The target is a DUF4258 domain-containing protein from Clostridia. Its binding site combines a strand open to backbone hydrogen bonding with neighboring helices, where hydrophobic side chains lie among acidic ones. The binder is a 116-residue nanobody.

Target sequence: MNNEFLKRLKQCLEDGKWRITNHAMKRCDERGIDISDIIEYLPKCEIIETYPKDSRRASCLVLVKDAKKRPIHVVCAFDSEEHTIIVTVYRPTERKWIDERTRRVFDE

Starting nanobody: EVQLVESGGGQVETGGSLRLSCQASGSVSDIILTAWFRQRPGKEREFVATINNKNGKTTYGSSVKGRFTISRDNAKSTVYLQMNSLKPEDTAVYYCYAFGRFGGSWGQGTQVTVSS

Modelled complex:
Amino acid sequence: MNNEFLKRLKQCLEDGKWRITNHAMKRCDERGIDISDIIEYLPKCEIIETYPKDSRRASCLVLVKDAKKRPIHVVCAFDSEEHTIIVTVYRPTERKWIDERTRRVFDE
Amino acid sequence: EVQLVESGGGQVETGGSLRLSCQASGSVSDIILTAWFRQRPGKEREFVATINNKNGKTTYGSSVKGRFTISRDNAKSTVYLQMNSLKPEDTAVYYCYAFGRFGGSWGQGTQVTVSS
């Protein structure tokens, strides 16, 4: 884990320096996630999981609360121009999560 | 359902100004929020600015704050983006996005080119 990488990524989110994929915009529409809540509350996010480069690029999962304090999970990556890229969004479900930040552990 | 048409793009020199328009039609009373995004070649769409249809609250990305102003003319169902002090890095296709009870809707985009 690179603490400077995560710090820069969080700073971009706090500064509103982010881009969004078409996939993530589609997920907002499909899942009833208001992009205005992302815009307003992303600067106050909490990083709850990190995903090192076991794929194309390092990313993290951040927790955002909407205006009604409901949790939204946002997958973020960092691009080479020091912008955060929002890759996907979803609301945590009880099937996969014990609470808004704790993933259920399954043996397979 | 809502249809959005952007206009006002074009070519301008560094330091210049442009005003983009986003005219909405259809179920315009259902719009909760209107936003501008931009897409530079080879990049994902970048958040630029938003205006809340209910309370008029505006939010800006840090790269445009202080230079761009989003506003709304309710009578014309039109949202504007006033772009001042333009730089070559502002070159992009600018997209209008509206969110409401209908979900999200994008316009087709308008090209802005800032020459040095």

All structures and effects on binding described here are computed predictions, not measurements. Residues are numbered sequentially along each chain, not by an antibody scheme.

The starting nanobody makes much of its contact through its framework. Its Arg45, Phe47 and Ser62 form backbone hydrogen bonds with target Ile20, Trp18 and Asp15, respectively, while its CDR loops lie over the helices. Each variant is built on and compared with the reference, the best design so far, which is initially the starting nanobody.

Leu33Ile in CDR1 with Phe99Trp in CDR3, when compared with the reference, produces looser predicted binding. Binder Leu33 originally rests against target Ser36, and Phe99 against target Asp34. Altered branching or a larger ring may fit poorly there, but the variant cannot be placed reliably on the target, so its contacts are unknown.

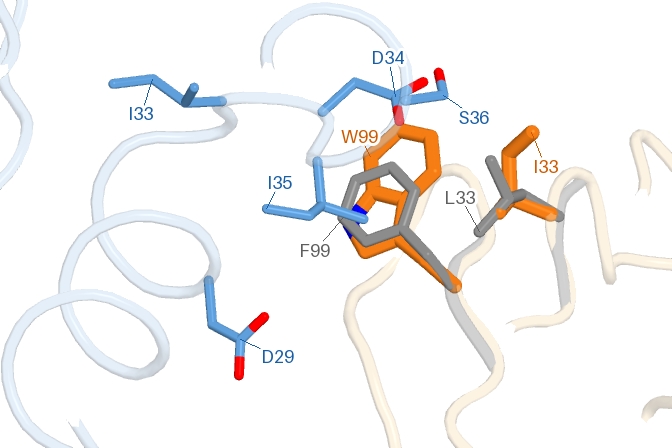
Leu33Ile and Phe99Trp are laid onto the reference pose near target Asp34, Ile35 and Ser36, with old side chains gray, new ones orange and target residues blue. Each close-up shows one of several predicted models, with close polar atoms joined by dashes; the discussion ignores those that don't recur across predictions.

Adding Thr50Gln and Thr59Val to CDR2 should make binding much weaker. Both threonines touch target Ile39 in the reference. A long polar glutamine may be a poor neighbor for that hydrophobic side chain, and valine gives up a hydroxyl, but no dependable pose emerges to show which matters.

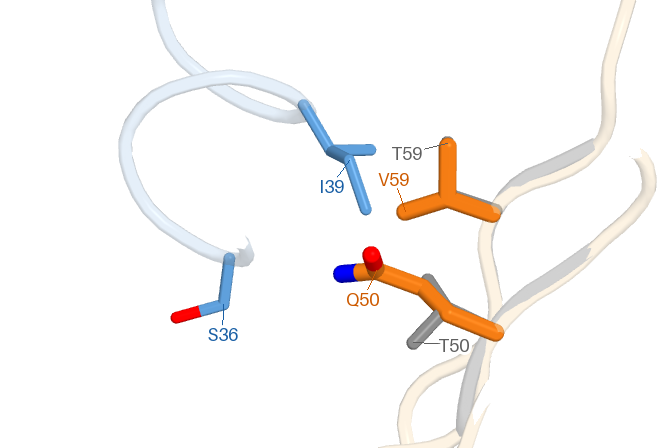
Thr50Gln and Thr59Val are overlaid on the reference pose beside target Ser36 and Ile39.

Relative to the reference, Thr50Trp and Asn52Lys in CDR2 with Tyr97Leu in CDR3 make the modelled interaction much weaker. Beforehand, binder Thr50 meets target Ile39, binder Tyr97 lies against target Met25 and Ile35, and binder Asn52 has no stable partner. The new complex is too uncertain for its contacts to explain the loss.

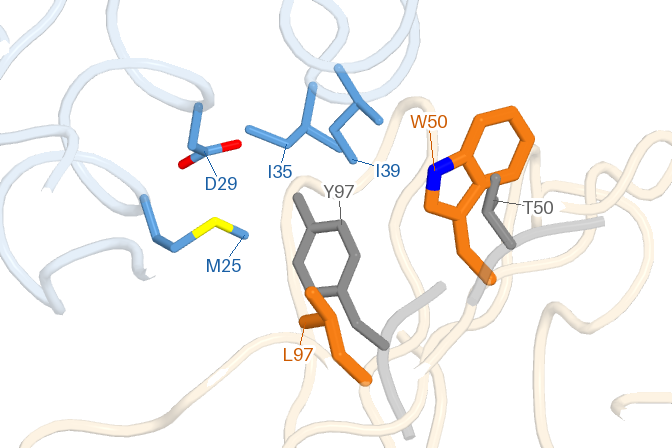
Tyr97Leu and Thr50Trp are shown with target Met25, Asp29, Ile35 and Ile39.

Should the binder carry Tyr97Ala and Phe99Thr, its affinity is predicted to fall sharply. These mutations remove the CDR3 rings that cover target Met25, Ile35 and Asp34. The small replacements may leave that surface poorly covered, although the variant has no reliable pose to confirm this.

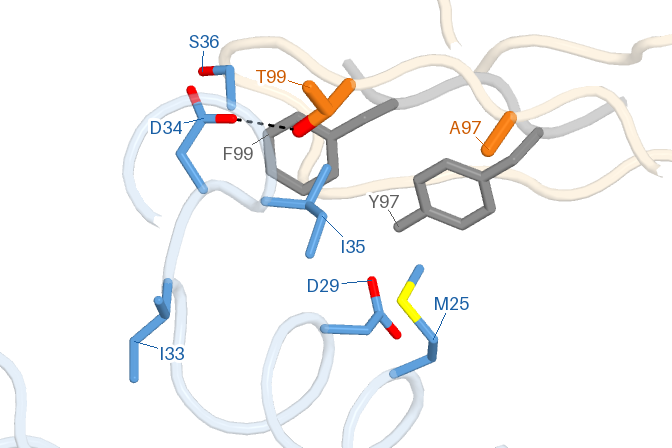
Tyr97Ala and Phe99Thr appear beside target Met25, Asp34 and Ile35.

Lys57His in CDR2 with Gly104Tyr in CDR3 produces looser computed binding than the reference. Binder Lys57 forms a salt bridge with target Glu40, and the backbone of binder Gly104 hydrogen-bonds to target Asp29. The new arrangement is unresolved, but a mostly neutral histidine would weaken the charge pairing, and tyrosine could crowd the loop.

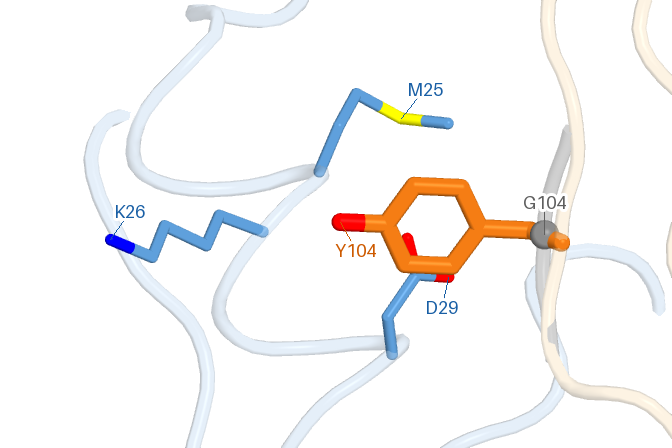
Gly104Tyr is laid onto the reference pose near target Met25, Lys26 and Asp29.

Adding Thr59Gly, Phe99Leu and Gly104Pro should make binding weaker. The original residues contact target Ile39, Asp34 and Asp29, respectively. Glycine has no side chain to pack, and proline has no backbone NH to donate to an aspartate. Either could contribute, though the variant's position on the target is uncertain.

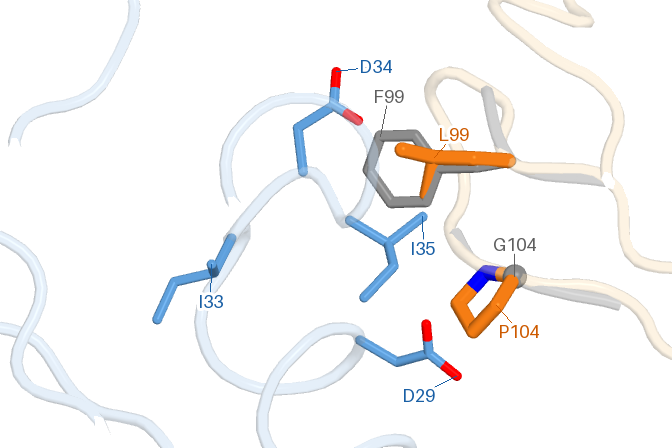
Phe99Leu and Gly104Pro are superimposed on the reference pose by target Asp29, Asp34 and Ile35.

Relative to the reference, Tyr97Phe and Gly103Pro in CDR3 make the predicted interaction neither stronger nor weaker. The nanobody docks differently, however. Its residue 97 moves from target Met25 and Ile35 to Gly16 and Trp18, and its residue 103, which only grazed target Asp29, now rests on target His83. The tie therefore says little about how these mutations suit the original pose, and the reference stays.

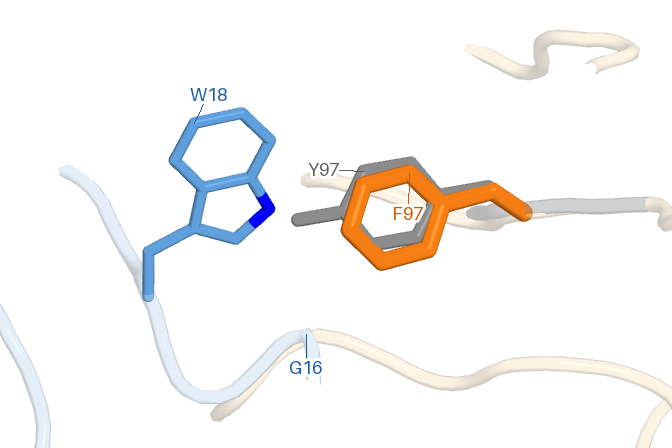
Tyr97Phe is shown near target Gly16 and Trp18, with the old binder laid onto the new pose.

Should the binder carry Tyr97Phe and Phe99Tyr, its expected affinity will drop steeply. The pair removes a hydroxyl near target Met25 and Ile35 and adds one near target Asp34. No trustworthy pose results, and the old contacts do not explain so large an effect from such modest changes.

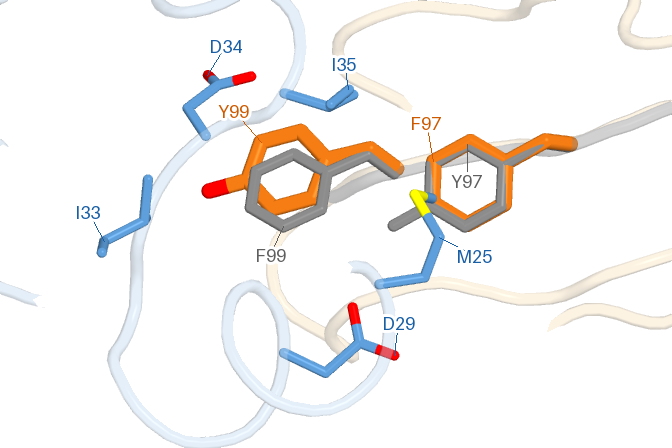
Tyr97Phe and Phe99Tyr are overlaid on the reference pose beside target Met25, Asp34 and Ile35.

Thr59Tyr with Gly104His, when compared with the reference, produces much looser predicted binding. Both put rings where small residues approach the target, at its Ile39 and Asp29, respectively. Crowding is a plausible cause, although the variant settles into no clear binding mode.

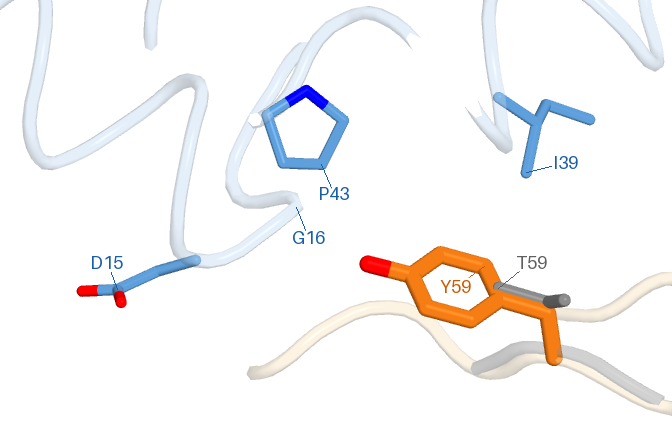
Thr59Tyr is laid onto the reference pose among target Asp15, Gly16, Ile39 and Pro43.

Adding Leu33Phe, Thr59Gly and Phe99Tyr should weaken binding. The binder gains bulk beside target Ser36 and Asp34 and loses a side chain that touched target Ile39. Its new contacts cannot be established, so the costs of added bulk and lost packing cannot be separated.

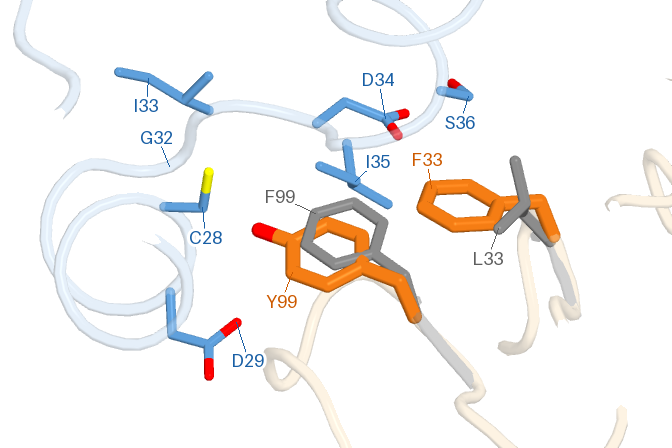
Leu33Phe and Phe99Tyr are superimposed on the reference pose near target Ile33, Asp34, Ile35 and Ser36.

Relative to the reference, Leu33Met and Gly103Glu make the computed interaction weaker. Methionine puts a more flexible chain by target Ser36, while glutamate brings negative charge to a position that skims target Asp29. Repulsion between the acids is a reasonable inference, with no firm pose to support it.

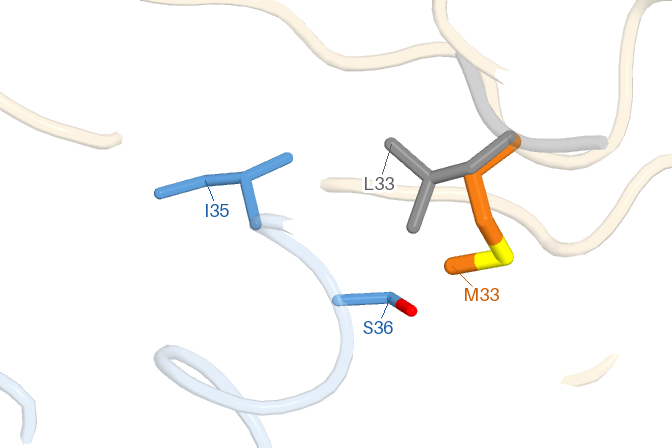
Leu33Met is overlaid on the reference pose next to target Ile35 and Ser36.

Should the binder carry Thr59Val and Tyr97Trp, its affinity is expected to fall. Valine roughly preserves the shape that meets target Ile39, while tryptophan enlarges the ring against target Met25 and Ile35. The docking is uncertain, but simply adding hydrophobic surface at these positions does not appear to be enough.

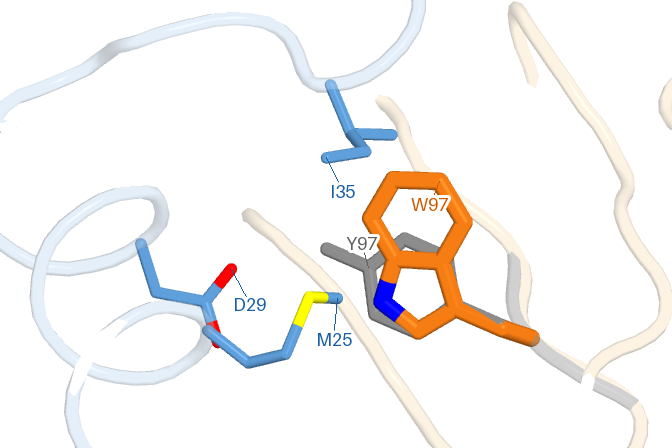
Tyr97Trp is laid onto the reference pose beside target Met25, Asp29 and Ile35.

Tyr97Lys with Phe99Val produces looser modelled binding than the reference. Lysine brings a charge toward the hydrophobic target Met25 and Ile35, and valine shortens the side chain facing target Asp34. Burying that charge could be costly, though no reliable complex shows it. The starting nanobody remains the reference.

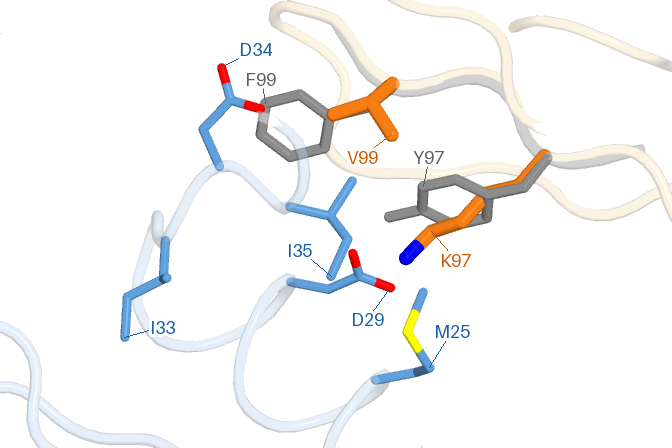
Tyr97Lys and Phe99Val are overlaid on the reference pose near target Met25, Asp34 and Ile35.

Adding Thr50Trp and Phe99Asn should make binding much tighter. Where binder Thr50 reached only target Ile39, tryptophan spreads across target Trp18, Ile35, Ser36 and Ile39. Binder Asn99 hydrogen-bonds to target Asp34, which phenylalanine merely leaned against, and framework Glu46 gains a salt bridge with target Arg19. The likely logic is a broad ring on a largely hydrophobic patch and a polar amide beside an acid. Neither mutation is tested alone, and the earlier loss with Thr50Trp suggests that its value depends on its neighbors. Both are carried forward in the new reference.

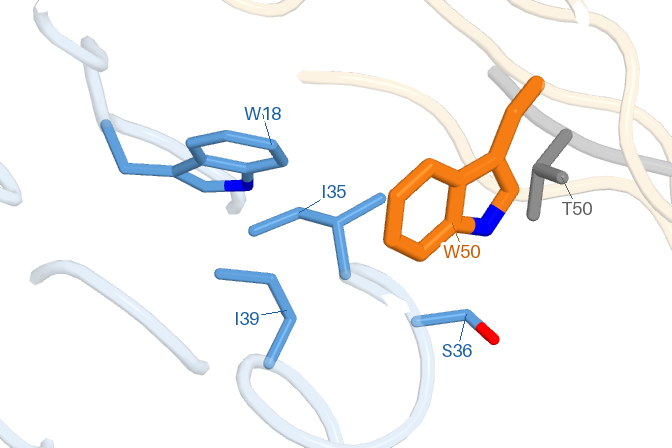
Thr50Trp is shown with target Trp18, Ile35, Ser36 and Ile39.

Relative to this reference, Val28Ile in CDR1 with Asn52Lys and Tyr97Leu makes the predicted interaction stronger. Binder residue 28 has no lasting target contact before or after. Lys52, replacing an unengaged asparagine, lies against target Glu40 and forms a salt bridge with it. In the reference, binder Tyr97 touches target Met25 and hydrogen-bonds to target Asp29; leucine trades these for hydrophobic contact with target Ile35.

The surrounding interface adjusts too. Binder Phe37 and Phe47 now reach target Ile39, and binder Lys43 regains contact with target Arg19. Meanwhile, binder Trp50 leaves target Trp18, and binder Asn99 loses its bond to target Asp34. The salt bridge and the closer packing around Ile39 plausibly outweigh these losses. All three mutations join the reference.

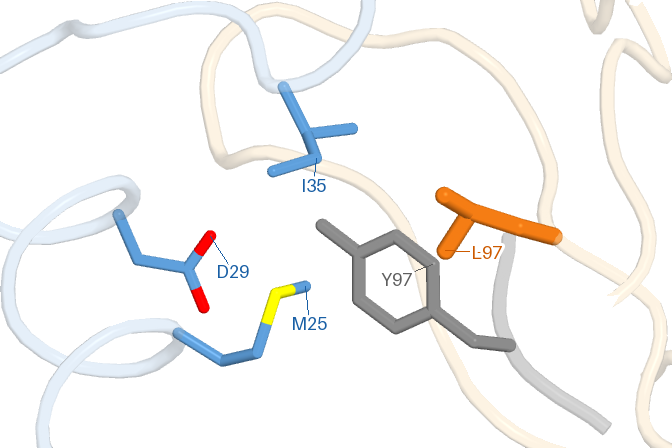
Tyr97Leu appears with target Met25, Asp29 and Ile35.

Should the binder carry Thr34Gln in CDR1 with Trp50Ile and Gly104Lys, its computed affinity will fall a long way. In the reference, binder Trp50 hydrogen-bonds to target Ser36 and covers target Ser36, Ile39 and Glu40, whereas binder Thr34 and Gly104 only brush target Ser36 and Asp29, respectively. Isoleucine lacks both the breadth of the indole ring and its hydrogen-bond donor, making it a natural suspect. With three mutations and no dependable pose, the cause remains open, and none is kept.

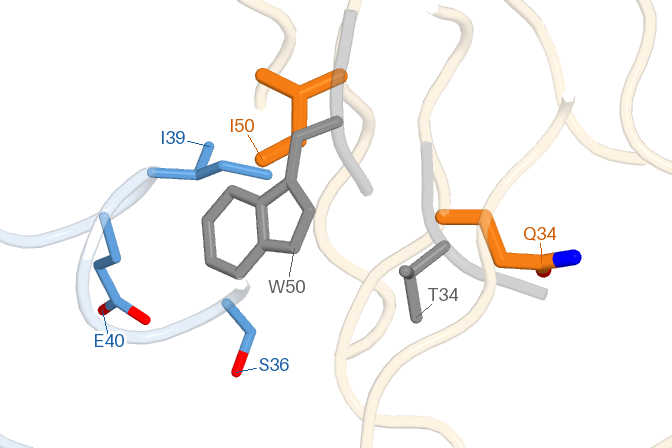
Trp50Ile and Thr34Gln are shown beside target Ser36, Ile39 and Glu40.

The best design overall carries Val28Ile, Thr50Trp, Asn52Lys, Tyr97Leu and Phe99Asn. It is predicted to bind far better than the starting nanobody, and its interface is modelled with confidence.

Final nanobody: EVQLVESGGGQVETGGSLRLSCQASGSISDIILTAWFRQRPGKEREFVAWIKNKNGKTTYGSSVKGRFTISRDNAKSTVYLQMNSLKPEDTAVYYCLANGRFGGSWGQGTQVTVSS

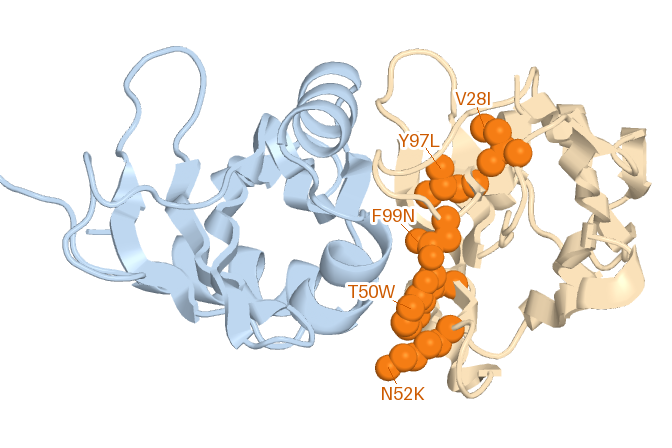
The whole final complex is shown with the target pale blue, the binder pale orange and the side chains that differ from the start as orange spheres.

The predictions favor a binder that holds this target through its framework as well as its loops. In the final model, binder Arg45, Phe47 and Ser62 keep their backbone bonds to target Ile20, Trp18 and Asp15. The binder's aromatic Phe37 and Phe47 cover target Trp18 and Ile39, and its Trp106 covers target Met25. Binder Lys43 pairs with target Glu81, and binder Glu46 hydrogen-bonds to target His83. No variant alters these positions, so the case for keeping them rests on their contacts.

In the binder's loops, the favored set is a broad aromatic that can donate a hydrogen bond at 50, over target Ser36 and Ile39; a positive charge at 52, facing target Glu40; an aliphatic side chain at 97, against target Ile35; and a small polar amide at 99, which ends up bonded to target Ser36. These appear to work together. Thr50Trp, Asn52Lys and Tyr97Leu give a large predicted loss on the starting nanobody, yet all belong to the best design, which adds only Phe99Asn and Val28Ile. Because residue 28 makes no steady contact, Asn99 is the likelier reason for the difference.

The predictions give no encouragement to replacing binder Leu33, Thr59 or Gly104, to placing an acid near target Asp29, or to shrinking Trp50 once its partners are present. Every variant that does so has weaker predicted binding, although each carries other mutations that may share the blame.